# Designing a minibinder against a bacterial (2Fe-2S)-binding protein

The target was a (2Fe-2S)-binding protein from bacteria, or possibly one domain of it.

Target sequence: MPKLTVQDIGTVDVESGTRLVTALKEHGGDPLHRCGGNARCTTCRVEFISGEPEKITQAEQDKLESQGNMGKFRLSCQCLVEDDMHVKVLMPFADSGLDDPGPKLEDQITPQAVWITK

Starting minibinder sequence: NHMTKSQILNEFSENANRLDKEMIALGVSPKIVKQFDKLVSKDMDLLEADITEELYKKLLSEIRAFADYELKLVQ

All structures and effects on binding described here came from computation, and none was measured in an experiment.

## The surfaces of binder helices 1 and 2

The first step, K5A in helix 1 of the binder, was computed to be neutral. The starting design could not be placed reliably on the target, and trimming this lysine to a methyl group left the placement uncertain. The starting sequence remained the best design so far.

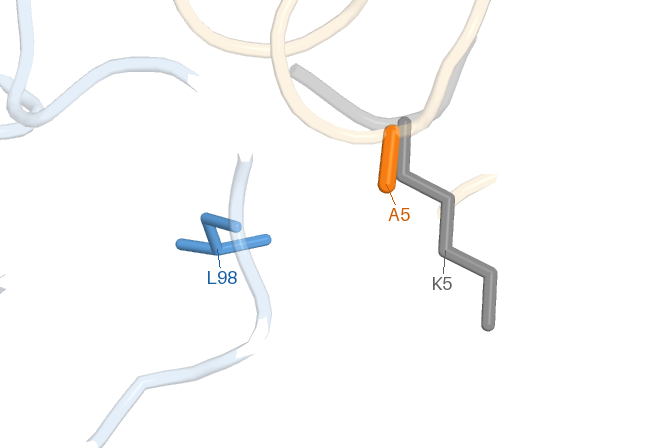
Binder replacement K5A is shown near target L98, with the old side chain in gray, the new one in orange and the target in blue. The close-ups each come from a single predicted structure, whose polar contacts are dashed; only those that persist from model to model count as bonds in the text.

Reversing a charge farther along helix 1, with E22K, made no appreciable difference to the prediction. E22 had no dependable contacts to compare, and the new lysine found no lasting partner on the target. It was not carried forward.

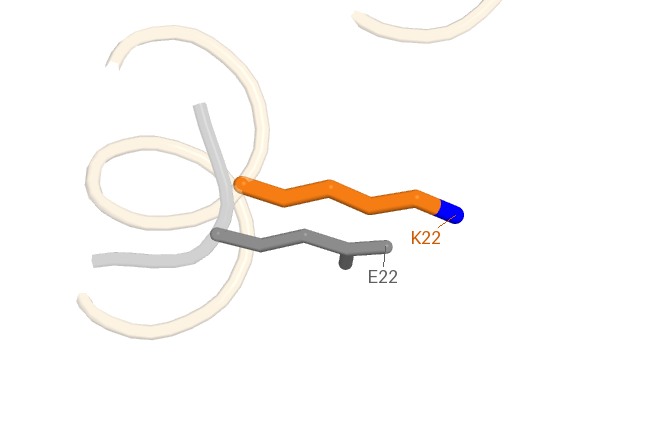
Binder replacement E22K is shown with no target residue close enough to draw.

S6L, also in helix 1, was computed to be unfavorable and was dropped. Neither version had a well-defined binding mode, so contacts could not explain the result. In a later design, binder S6 hydrogen-bonded to target D99, which suggested a polar setting poorly suited to leucine.

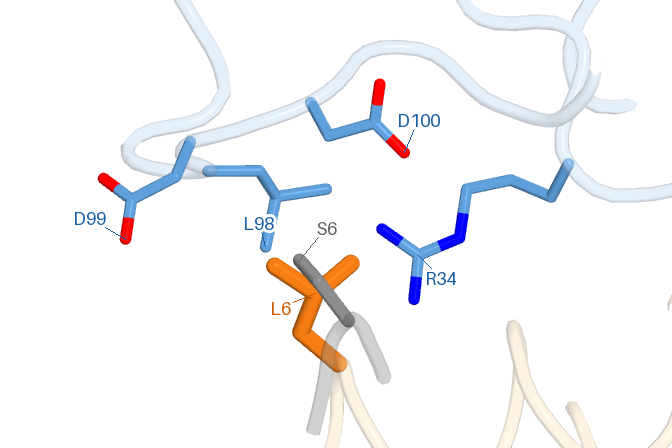
Binder replacement S6L is shown with target R34, L98, D99 and D100.

In helix 2, D45L also came out as unfavorable in the calculation. It exchanged a carboxylate for a hydrophobic branch, but the binder's position was uncertain both before and after, so no particular lost contact could be blamed. The aspartate stayed.

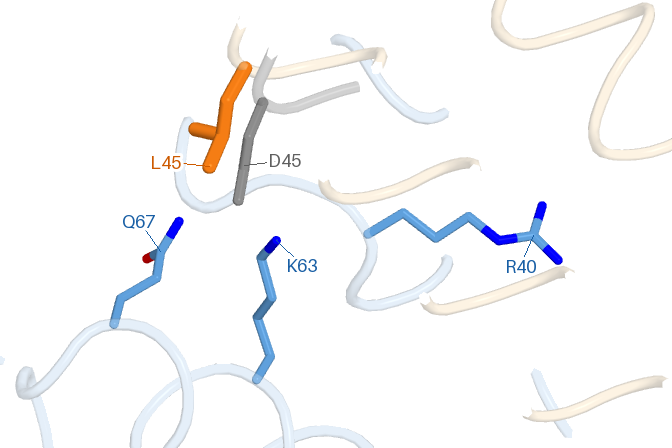
Binder replacement D45L appears beside target R40, K63 and Q67.

## Helix 2 and the target's helical surface

The next step, K34R in helix 2, was computed to be favorable. With lysine the complex had been ill defined, whereas the new binder R34 rested against target Q58 and formed a salt bridge with target D62. Both side chains are positive, so charge alone was an unlikely explanation. Arginine reaches farther and ends in a flat guanidinium group that pairs well with a carboxylate, which may have helped settle the binder on this surface. The K34R variant became the best design so far.

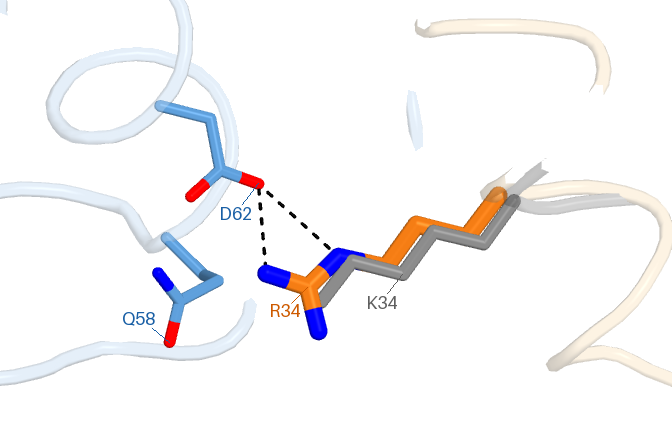
Binder replacement K34R is shown with target Q58 and D62.

On that background, S41E in helix 2 was computed to be strongly unfavorable. Binder S41 had hydrogen-bonded to target K63 through both its backbone and its side chain, and with glutamate the binder no longer docked convincingly. An acid near a lysine might look attractive, but the longer side chain probably did not fit where serine approached so closely. S41 was retained.

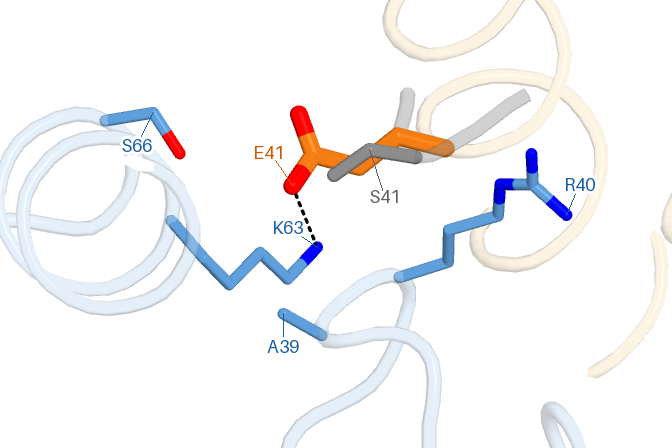
Binder replacement S41E is shown among target A39, R40, K63 and S66.

## Along the binder helices and the target's loops

N10I, in helix 1, was unfavorable in the prediction and was discarded. The asparagine had made a hydrogen bond to target D100 while lying against target P103. Isoleucine could in principle pack against a proline, but its side chain cannot hydrogen-bond, and that loss may explain why the variant had no dependable placement.

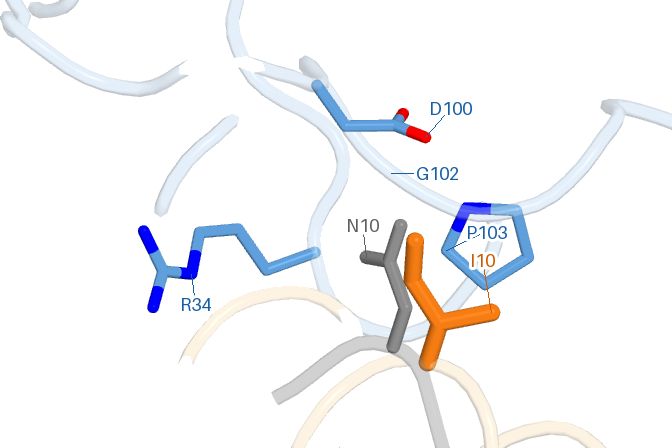
Binder replacement N10I appears with target R34, D100, G102 and P103.

Shortening a helix 2 side chain with L46V was computed to be neutral. Neither leucine nor valine engaged the target consistently, so there was apparently little at the interface to gain or lose. The best design so far kept L46.

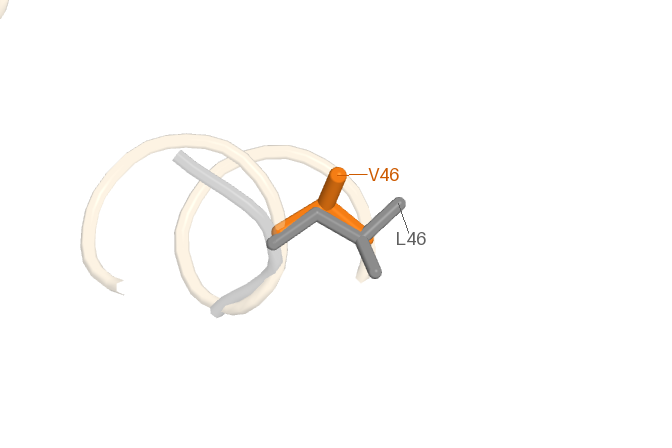
Binder replacement L46V has no target residue near enough to be drawn.

The calculation judged L9K, in helix 1, unfavorable. Binder L9 had packed against target R34, and the lysine variant lost its clear binding mode. A leucine can lie along the hydrocarbon stem of an arginine, whereas lysine probably brought like charges together. The leucine was kept.

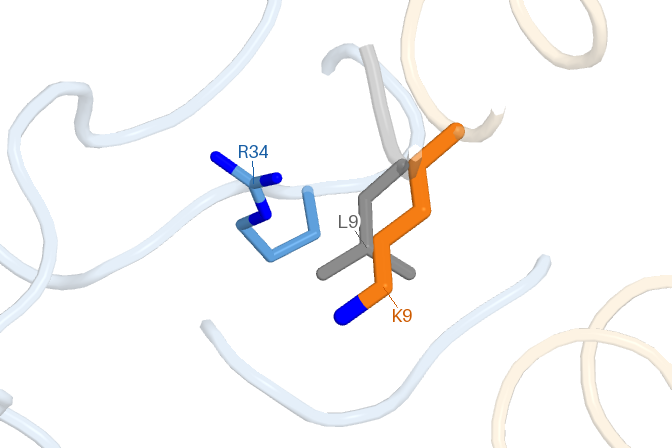
Binder replacement L9K is shown next to target R34.

## The region of target R40, and the binder's N-terminal loop

D37S, in helix 2, was computed to be strongly favorable. Binder D37 had formed a salt bridge with target R40, and serine replaced this with a hydrogen bond to the same residue. Meanwhile D20, on binder helix 1, gained a packing contact with that arginine. A plausible reading is that the smaller, uncharged serine let target R40 sit where both helices could reach it. Giving up a salt bridge can thus improve a predicted interface when the surrounding contacts change with it. D37S joined K34R in the best design so far.

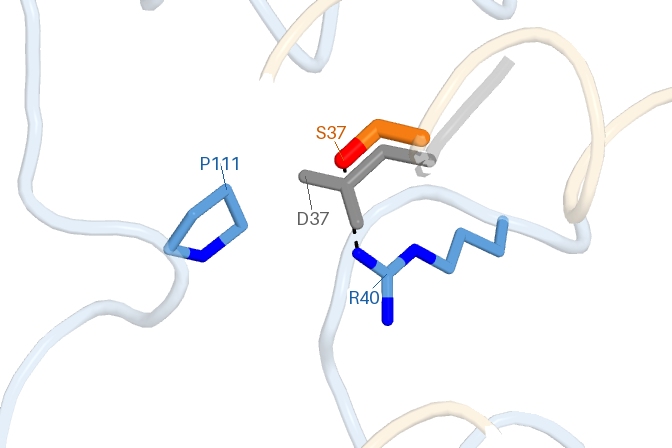
Binder replacement D37S is shown with target R40 and P111.

T4S, in the binder's N-terminal loop, left the prediction essentially unchanged. The replacement removed a methyl group and preserved the hydroxyl, at a position where neither residue held a contact with the target. It was not adopted.

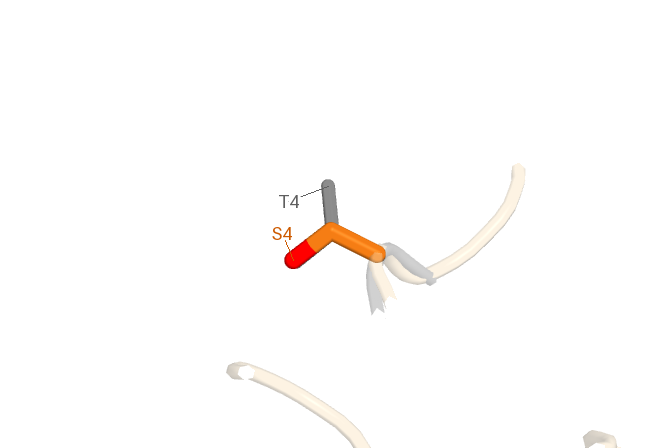
Binder replacement T4S is shown without target residues, none being close enough.

The step V40A, in helix 2, was computed to be favorable. Valine had packed against target R40, whereas alanine only grazed it, and binder M44 also lost its packing against target C35. These reduced contacts did not themselves explain the gain. Alanine generally suits a helix better than the β-branched valine, and it may also have left more room for the target arginine. V40A was carried forward with K34R and D37S.

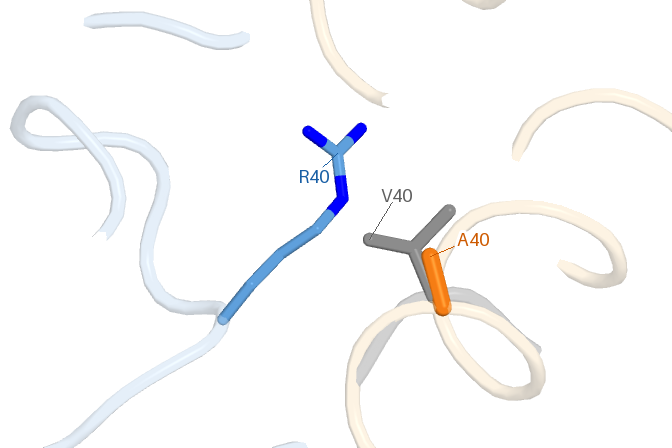
Binder replacement V40A appears beside target R40.

## The far end of helix 2

E48I was computed to be unfavorable. Binder E48 had brushed target R34, C41 and T43, and isoleucine kept only the faint contacts with C41 and T43. Possible causes included the loss of an acid near the target arginine and the introduction of a β-branched residue into the helix. The glutamate remained.

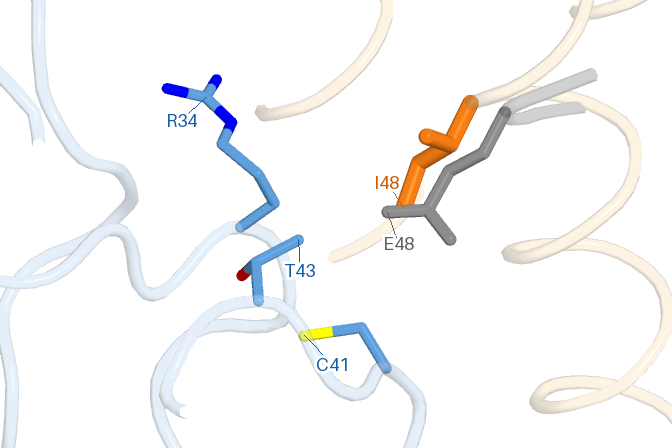
Binder replacement E48I is shown with target R34, C41 and T43.

At the same position, E48M came out neutral against the best design so far. Methionine traded the glutamate's glancing contacts for packing against target T43. Because it too removed the negative charge, charge loss alone seemed a poor account of the isoleucine result. More likely, the flexible methionine fitted where the branched isoleucine did not, or its packing made up for what was lost. E48 was again retained.

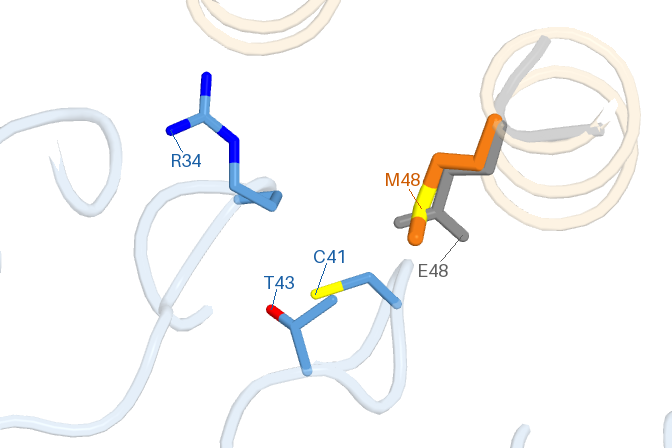
Binder replacement E48M appears with target R34, C41 and T43.

Lengthening an acid by one methylene, with D45E, was computed to be unfavorable. Binder D45 had made a salt bridge with target K63 and a hydrogen bond with target Q67. Glutamate only skimmed both, and the backbone hydrogen bond between binder S41 and target K63 disappeared as well. Since the charge was unchanged, the result pointed to geometry: aspartate seemed to hold the target lysine where S41 could also reach it. This reading also fitted the earlier setback with leucine, and D45 stayed.

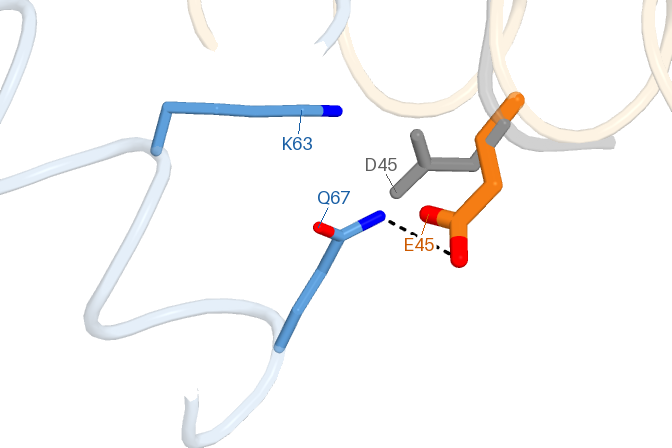
Binder replacement D45E is shown with target K63 and Q67.

## Helix 3 and the middle of helix 1

L73K, in helix 3, was neutral in the calculation and was not kept. Neither the hydrophobic residue nor the charged one made a persistent contact with the target, consistent with a position outside the interface.

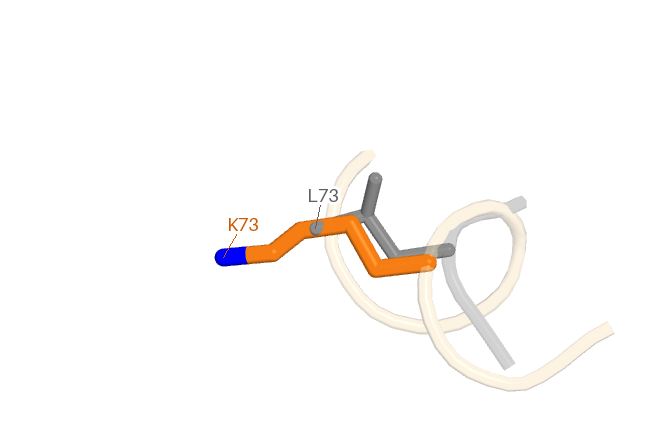
Binder replacement L73K is shown with no target residue within drawing distance.

The charge reversal E14K, in helix 1, was computed to be neither favorable nor unfavorable. Glutamate and lysine both lay against target P103, so the contact probably depended on the methylene groups they share more than on their charged tips. E14 was left in place.

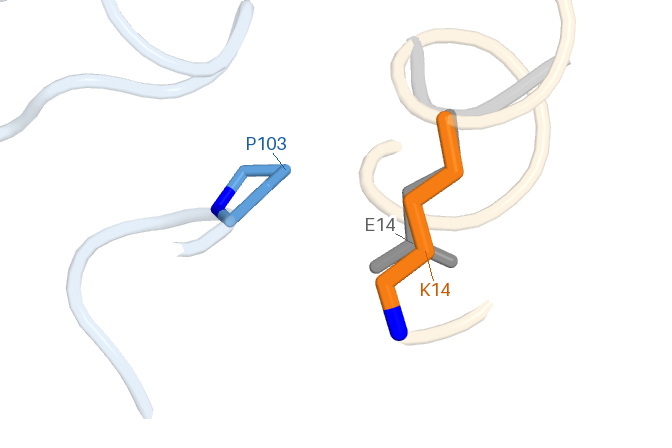
Binder replacement E14K appears next to target P103.

## The interface as a whole

The best design overall carried K34R, D37S and V40A, all in helix 2. It was computed to be far more favorable than the starting design, and its interface was predicted with confidence.

Final minibinder sequence: NHMTKSQILNEFSENANRLDKEMIALGVSPKIVRQFSKLASKDMDLLEADITEELYKKLLSEIRAFADYELKLVQ

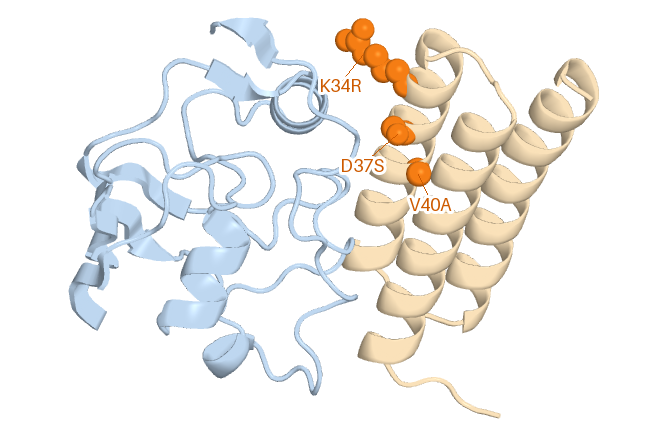
The whole final complex is shown with the target in pale blue, the binder in pale orange and the side chains that differ from the start as orange spheres.

Against the target's helical surface, the predictions favored polar side chains of particular lengths on binder helix 2. Arginine at position 34 engaged target Q58 and D62, with binder K38 also resting on D62. Serine at 41 and aspartate at 45 shared target K63, and the aspartate also bonded to target Q67.

Around target R40, the predictions favored small residues on helix 2, namely serine at 37 and alanine at 40. From helix 1, binder D20 formed a salt bridge with that arginine, while binder N17 hydrogen-bonded to it, to target N38 and to the backbone of target C35.

Along the other target loop residues, the modelled interface relied on hydrogen bonds from binder S6 and N10 to target D99 and D100, respectively, and on hydrophobic binder L9 and M44 against target R34. Binder S13 bonded to the backbone of target R34, and binder K21 paired with target E106. Positions 13, 17, 20, 21, 38 and 44 were never varied, so their roles rested on modelled contacts alone.

The predictions disfavored large hydrophobic residues at binder positions 6, 10 and 45, lysine at 9, isoleucine at 48, and glutamate at 45 or, most strongly, at 41. Replacements at 4, 5, 14, 22, 46 and 73 made little difference. For predicted binding to this largely polar site, a complementary charge was not enough, and the side chain also needed a suitable length and shape.